The target is a pentatricopeptide repeat-containing protein from rosids, possibly just one domain of it.

Target sequence: MTSRNLITWTAMISALGLHGYAHEALGRFREMELWGFKPDRMAFIAVLTACRHGGLVREGMELFERMRRSYGVEPEMDHYHCVVDLLAKDGHSREAEKMIASMPFPPDAIIWRSFLAGCMRQGTAKDQPVGHNKFG

Starting minibinder sequence: MSPEIRARLEKKLAPIKKRFAKRAAPIWADYLKNKGSGEAYARFIREMGEAADDFFPEEGPYVRAAEEEAAQ

Here is the predicted structure of the unmutated complex.
């Protein structure tokens, strides 16, 4: 039973995500749910981090909604950091903006840095004042 | 990092985070009010980037001290 308590499941999910096994981390999370364990804030951090590392945007967003609606776990800054980074890094800057706008508390500097980095990668700053390609 | 070390770090960072939040809020509000303008977007990117660039050097020493404590 030791491998089936919430702390043990969370550690396993975290380890899988950190080593690049994002789909396996998702599978272990779903297995934890099937065993009847109610995921808490740390379990969601672990699985959302795995999604962020693996670029699993659809899966991460589904988990974030399930966290809120199915489990009643209120997202905290760390959860928002995961989903904003996941969205922005994968080119979904408009969805990241909507996520930030939905936050019930002020975004911290980490959130804004992640969002801005995504915007710069997408070239959404092409109307910046030093746009040398105005050659035109 | 242990919960105790994290709690002490959060307490030390609180005033820095509060100053950042007060600076960032009007920048974000101005962007939302003027959304759809390339000038508003460019201003937002510049000003929020400057806010973050000022924040992280101020935060860094506390984070490094907490990480050093956790490694002992």
């Amino acid at each position: 039973m030791t491998s089936r308590n919430l702390i043990t499941w969370t550690a396993m999910i975290s380890a899988l995500g950190l080593h690049g096994y994002a789909h396996e981390a998702l599978g272990r999370f779903r297995e934890m749910e099937l065993w009847g364990f109610k995921p808490d804030r740390m379990a969601f951090i672990a699985v959302l981090t795995a999604c962020r590392h693996g670029g699993l945007v659809r899966e991460g967003m589904e988990l974030f909604e399930r966290m809120r609606r199915s489990y009643g776990v209120e997202p905290e800054m760390d959860h928002y950091h995961c989903v904003v980074d996941l969205l922005a890094k994968d080119g979904h800057s408009r969805e990241a903006e909507k996520m930030i706008a939905s936050m019930p508390f002020p975004p911290d500097a980490i959130i804004w840095r992640s969002f801005l980095a995504g915007c710069m990668r997408q070239g959404t700053a092409k109307d910046q004042p030093v746009g040398h390609n105005k050659f035109g | 990092m242990s919960p105790e070390i994290r709690a002490r770090l959060e307490k030390k960072l609180a005033p820095i985070k509060k100053r950042f939040a007060k600076r960032a809020a009007p920048i974000w509000a101005d962007y939302l009010k003027n959304k759809g303008s390339g000038e508003a977007y460019a201003r937002f990117i510049r000003e929020m980037g400057e806010a973050a660039d000022d924040f992280f050097p101020e935060e860094g020493p506390y984070v490094r001290a907490a990480e050093e404590e956790a490694a002992q």

All structures and binding outcomes described here are computed by a model, not measured.

Q: What does F44Y do to the starting design?

A: Predicted affinity decreases sharply, so the starting sequence remains the working design. The binder's F44, on helix 2, lies against target W112, F115 and L116, whereas the mutant cannot be placed reliably on the target. Tyrosine adds only a hydroxyl, which suggests that this greasy patch lacks either room or a hydrogen-bond partner for it.

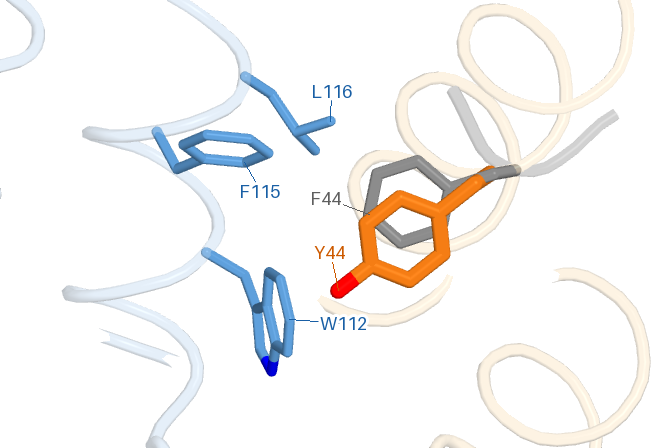
F44Y laid onto the earlier pose, with the old side chain in gray, the new one in orange and target W112, F115 and L116 in blue. These views use one predicted model apiece and draw its polar contacts as dashes; the text follows the consensus of the predictions, so the two can differ.

Q: How does F56M, near the end of helix 2, compare?

A: It outperforms the start by a wide margin in silico and becomes the working design. Methionine meets the same target residues as the ring did, A109, I110 and R113, and its flexible, nonpolar chain may suit the fit at this stage. Distant changes could also contribute. Binder R6 gains contact with target M42 and a salt bridge to target D78, although binder E10 nears the like charge of target E76. The hydrogen bond from binder Y31 to target E97 disappears, as does binder F55's contact with target A109.

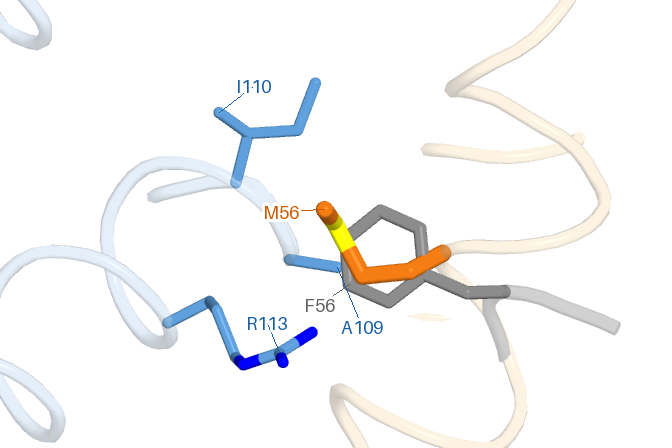
F56M beside target A109, I110 and R113.

Q: What is the effect of M1I/A21V?

A: The predicted effect is strongly negative, and the pair is dropped. The binder's terminal M1 only grazes target M42, and isoleucine holds no lasting contact. On helix 1, valine touches target P106 just as A21 does. Binder R6 loses target M42 and D78, while binder E10 leaves target E76. Branched valine may sit less comfortably in the helix, but neither mutation is tested alone.

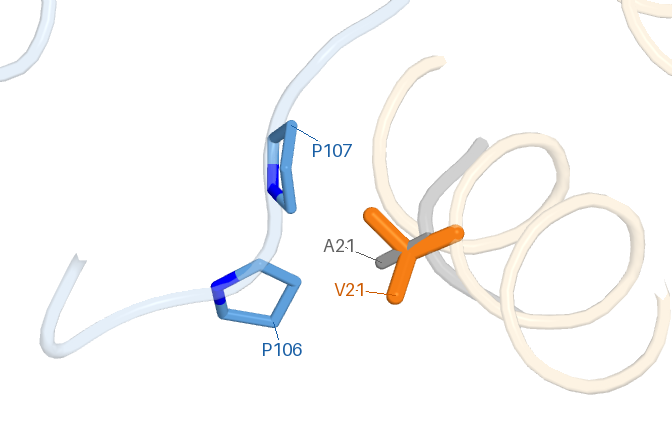
A21V beside target P106 and P107.

Q: What happens with R6N, early in helix 1?

A: This mutant is expected to be a weaker binder, and R6 stays. Arginine rests against target M42 and pairs with the negative charge of target D78, while the shorter, neutral asparagine merely brushes target R41 and M42. The lost reach and charge probably account for the decline.

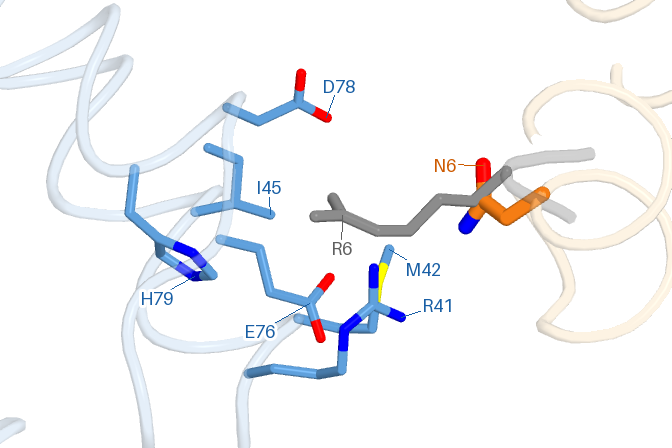
R6N with target R41, M42, I45, E76, D78 and H79.

Q: How does the binder respond to F44T?

A: It underperforms badly in silico, so F44 is retained. The ring's contacts with target W112, F115 and L116 give way to a complex with no dependable arrangement. Threonine is small and partly polar, and presumably cannot cover this surface. Together with F44Y, it points to a need for both the right shape and a nonpolar side chain.

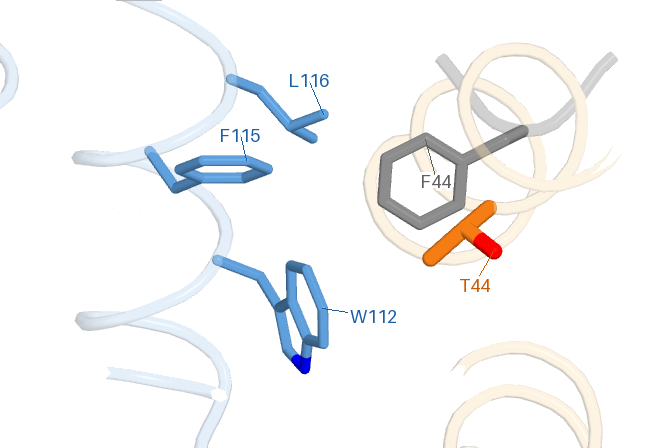
F44T near target W112, F115 and L116.

Q: What about A24W, on helix 1?

A: The calculation strongly disfavors it, and the working design is unchanged. Binder A24 hardly reaches target W112, while tryptophan lies against target P106, P107 and W112. However, binder K17 loses its packing and salt bridge with target D108, and binder R6 loses target M42. The large ring seems to gain local contact by displacing neighboring parts of the interface.

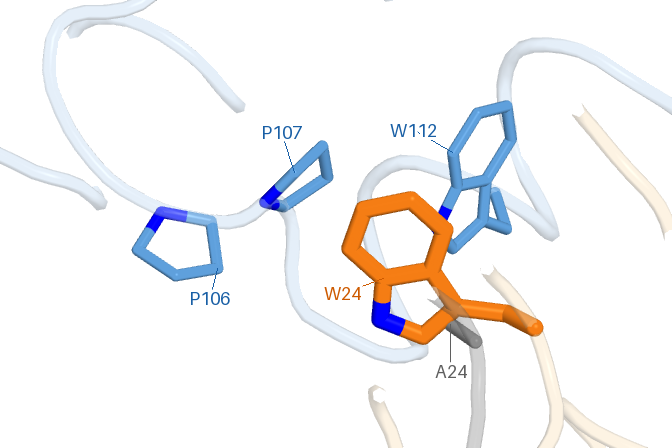
A24W beside target P106, P107 and W112.

Q: How does M56E fare?

A: Predicted affinity falls steeply, so methionine stays for now. Binder M56 covers target A109, I110 and R113, but glutamate only skims R113, despite their opposite charges. Binder Y31 regains its packing and hydrogen bond with target E97, while binder R6, E10 and F44 move away from target M42, E76 and L116, respectively. Position 56 appears to need nonpolar contact more than a complementary charge.

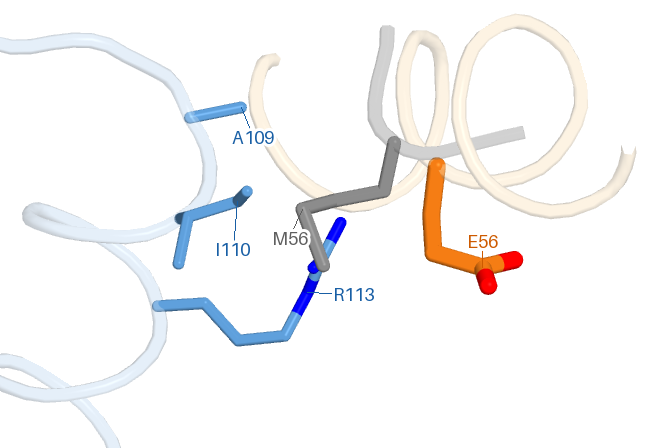
M56E with target A109, I110 and R113.

Q: What comes of A52V/M56F, both on helix 2?

A: The mutant outperforms the working design in silico and replaces it. The binder settles into a different pose, and position 52 trades alanine's contact with target A109 for valine's contacts with target W112 and R113. The restored F56 meets target A109, I110 and R113, as methionine did. Binder Y31 recovers its hydrogen bond to target E97 and binder F55 returns to target A109, while binder R6 and E10 leave their partners.

Because M56F undoes the earlier mutation, this sequence differs from the start only by A52V, which isolates valine's predicted benefit over the start. Its extra methyl groups probably fill space beside the target's tryptophan ring and the nonpolar stem of its arginine.

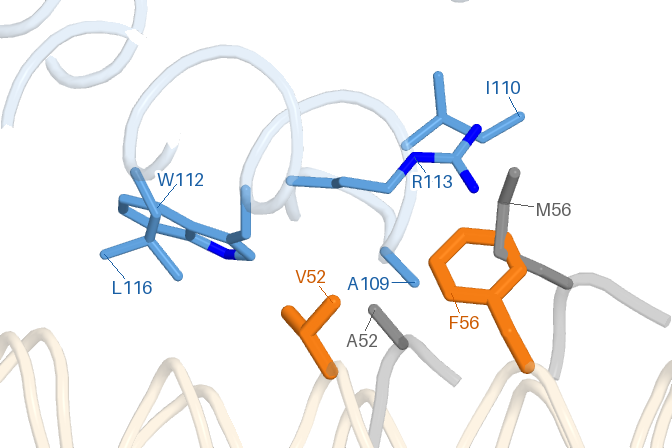
A52V/M56F with target A109, I110, W112, R113 and L116.

Q: What does A29S do?

A: Predicted affinity is essentially unchanged, and the working design keeps A29. Neither alanine nor serine at this helix 1 position stays in touch with the target, which fits a neutral outcome for so small a change.

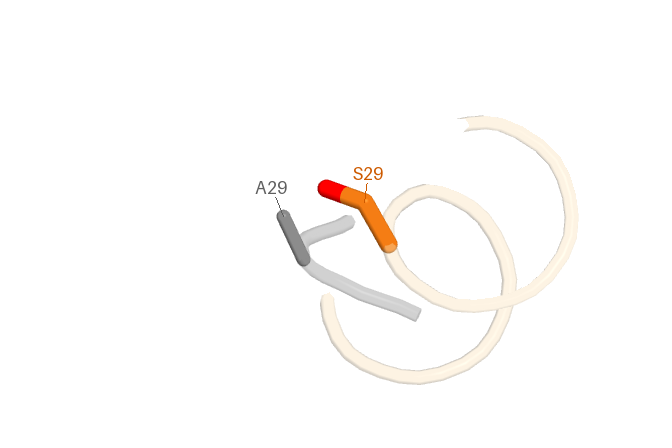
A29S, with no target residue close enough to be drawn.

Q: And L13V, also on helix 1?

A: The mutant is expected to be a much weaker binder and is set aside. Neither side chain has a stable target contact, yet the binder changes position. Interface contacts do not explain the result, though a shorter, branched residue might disturb the binder's own packing.

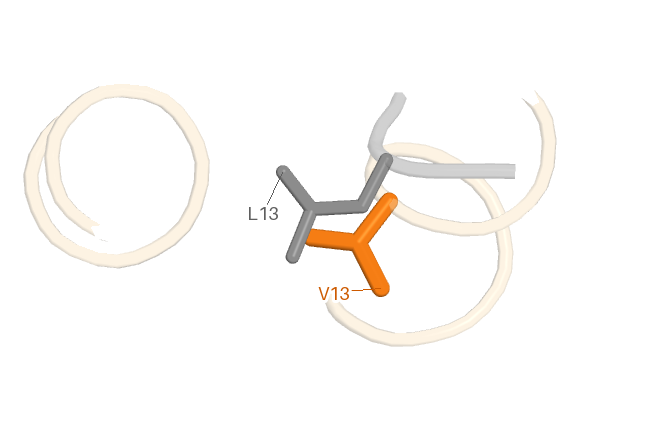
L13V, with no target residue near enough to show.

Q: How does E50I/F55L, on helix 2, perform?

A: It underperforms by a large margin in silico and is not adopted. Binder position 50 has no persistent target contact with either residue, and leucine at 55 gives up the ring's contact with target A109. As the pose moves, binder V52 loses target W112, and binder F56 loses target I110 and R113. This end of the helix seems to loosen, but the pair does not reveal which mutation is responsible.

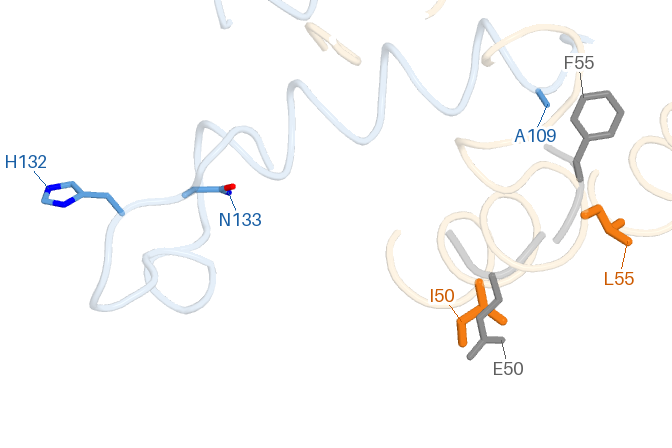
E50I/F55L with target A109, H132 and N133.

Q: What does E50L do on its own?

A: Its predicted effect is strongly negative, so E50 remains. Like glutamate, leucine makes no sustained target contact, but the binder repositions. Binder F56 gains a backbone hydrogen bond with target R113 and loses target I110, while binder V52 and F55 lose target W112 and A109, respectively. A greasy residue at 50 may indirectly alter how helix 2 sits, which could also apply to E50I/F55L.

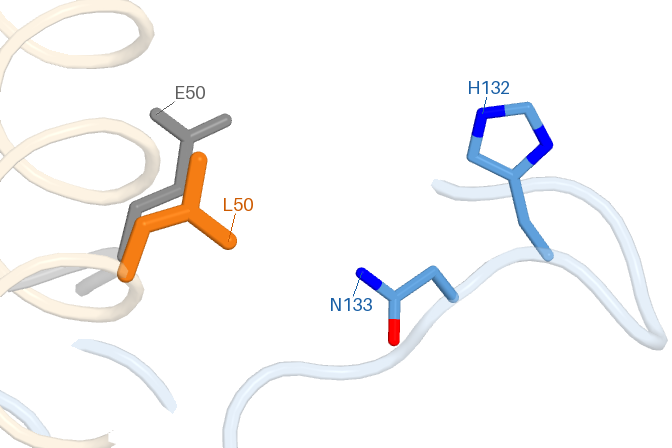
E50L with target H132 and N133.

Q: What is the result of F44E/R46W, on helix 2?

A: The calculation heavily disfavors the pair, and it is discarded. In the working design, binder F44 contacts target W112 and F115, while binder R46 has no regular partner on the target. The mutant yields no trustworthy pose. Placing a charge against aromatic rings is a likely cause, given the other results at 44, although R46W may contribute.

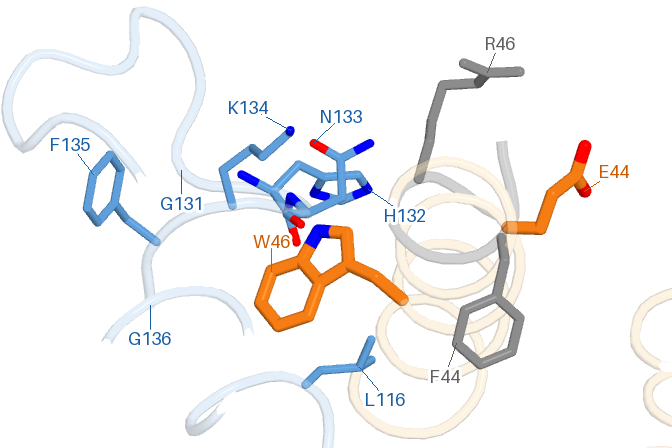
F44E/R46W laid onto the earlier pose, with target L116 and G131 through G136.

Q: How does F44V/I45V compare?

A: Predicted affinity drops greatly, and both original residues stay. Binder F44 sits against target W112 and F115, and binder I45 against target C119. With two valines, the model finds no convincing placement. Both side chains remain nonpolar but shrink, so greasiness without enough bulk appears insufficient, though their separate effects are unknown.

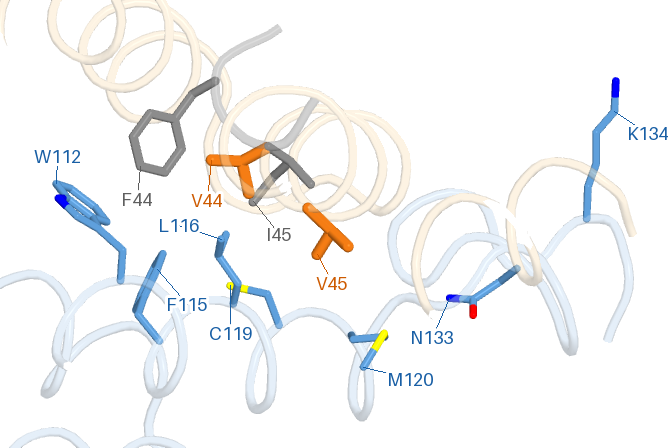
F44V/I45V with target W112, F115, L116, C119, M120, N133 and K134.

Q: What happens with R23E, on helix 1?

A: A much weaker binder is expected, so R23 is kept. Neither residue holds a target contact, but the pose changes and binder V52 picks up target L116. These contacts leave the decline unexplained. Reversing the charge may affect interactions within the binder or its longer-range attraction to the target.

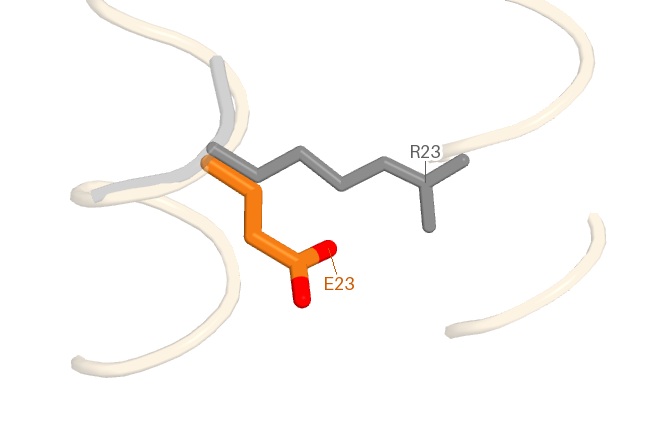
R23E, with no target residue close enough to appear.

Q: What does F20W/M48T do?

A: It greatly underperforms in silico and is not carried forward. Binder F20, on helix 1, meets target D108, A109 and W112, and binder M48, on helix 2, meets target W112 and L116. The mutant's placement is too uncertain to assign contacts. Tryptophan could crowd the site, threonine could leave a gap, or both could disrupt the fit around target W112.

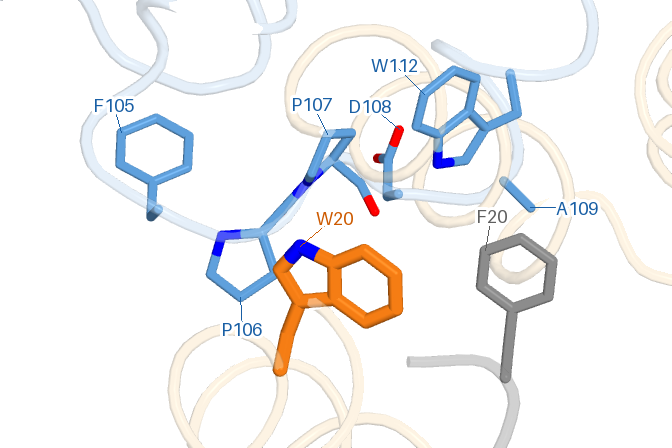
F20W laid onto the earlier pose, with target F105, P106, P107, D108, A109 and W112.

Q: How does D53Q/F56Y, on helix 2, turn out?

A: The predicted effect is large and negative, leaving the working design as it is. Binder position 53 makes no consistent target contact before or after. Tyrosine at 56 keeps target A109 and R113 but loses I110. Its hydroxyl may suit that nonpolar spot poorly, in line with M56E, but an effect of D53Q cannot be excluded.

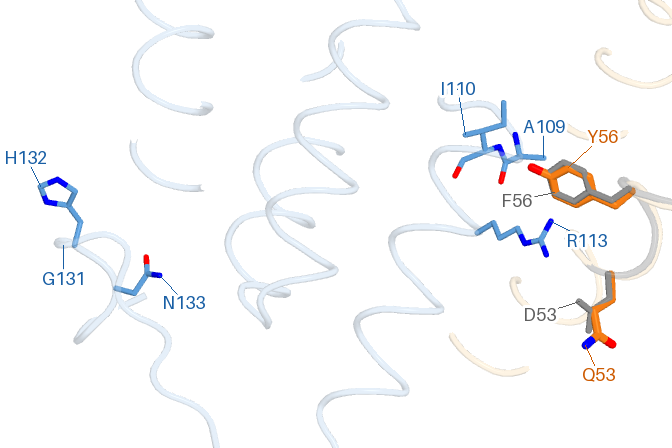
D53Q/F56Y with target A109, I110, R113, G131, H132 and N133.

Q: Which design is best overall?

A: It is the working design from A52V/M56F, whose only net mutation is A52V. It far outperforms the start in silico, and its interface is modelled with confidence.

Final sequence: MSPEIRARLEKKLAPIKKRFAKRAAPIWADYLKNKGSGEAYARFIREMGEAVDDFFPEEGPYVRAAEEEAAQ

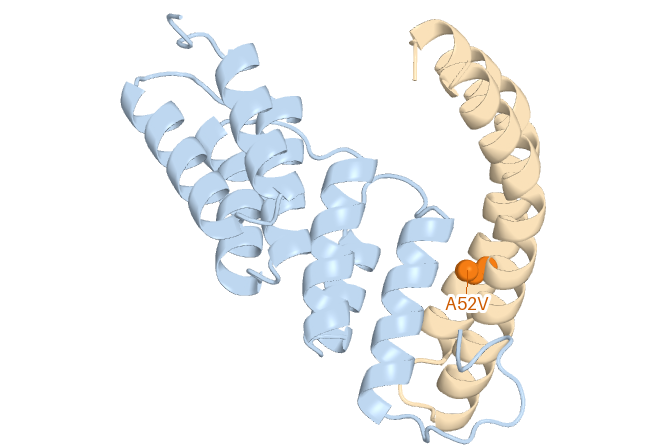
The whole final complex, with the target in pale blue, the binder in pale orange and the side chain that differs from the start as orange spheres.

Q: What does this target want from a binder?

A: The predictions favor a closely fitted, nonpolar surface around target W112, supplied by binder F20, W28, F44, M48 and V52. Phenylalanine is favored at 44, where it also meets target F115, and valine is preferred to alanine at 52 when F56 is present. Position 56 suits a sizeable nonpolar residue, phenylalanine or methionine, against target A109, I110 and R113. Binder F55 and I45 extend the packing to target A109 and C119, respectively.

Binder W28 also covers target E97, I100 and A101, and binder Y31 and K35 give E97 a hydrogen bond and a salt bridge. These three residues are never mutated, so their roles rest on the modelled structure alone.

The calculations argue against polar or smaller side chains at 44, a negative charge at 56 and a bulky ring at 24. They also favor keeping binder L13, R23 and E50, since residues with no lasting target contact can still sway the pose and the predicted affinity.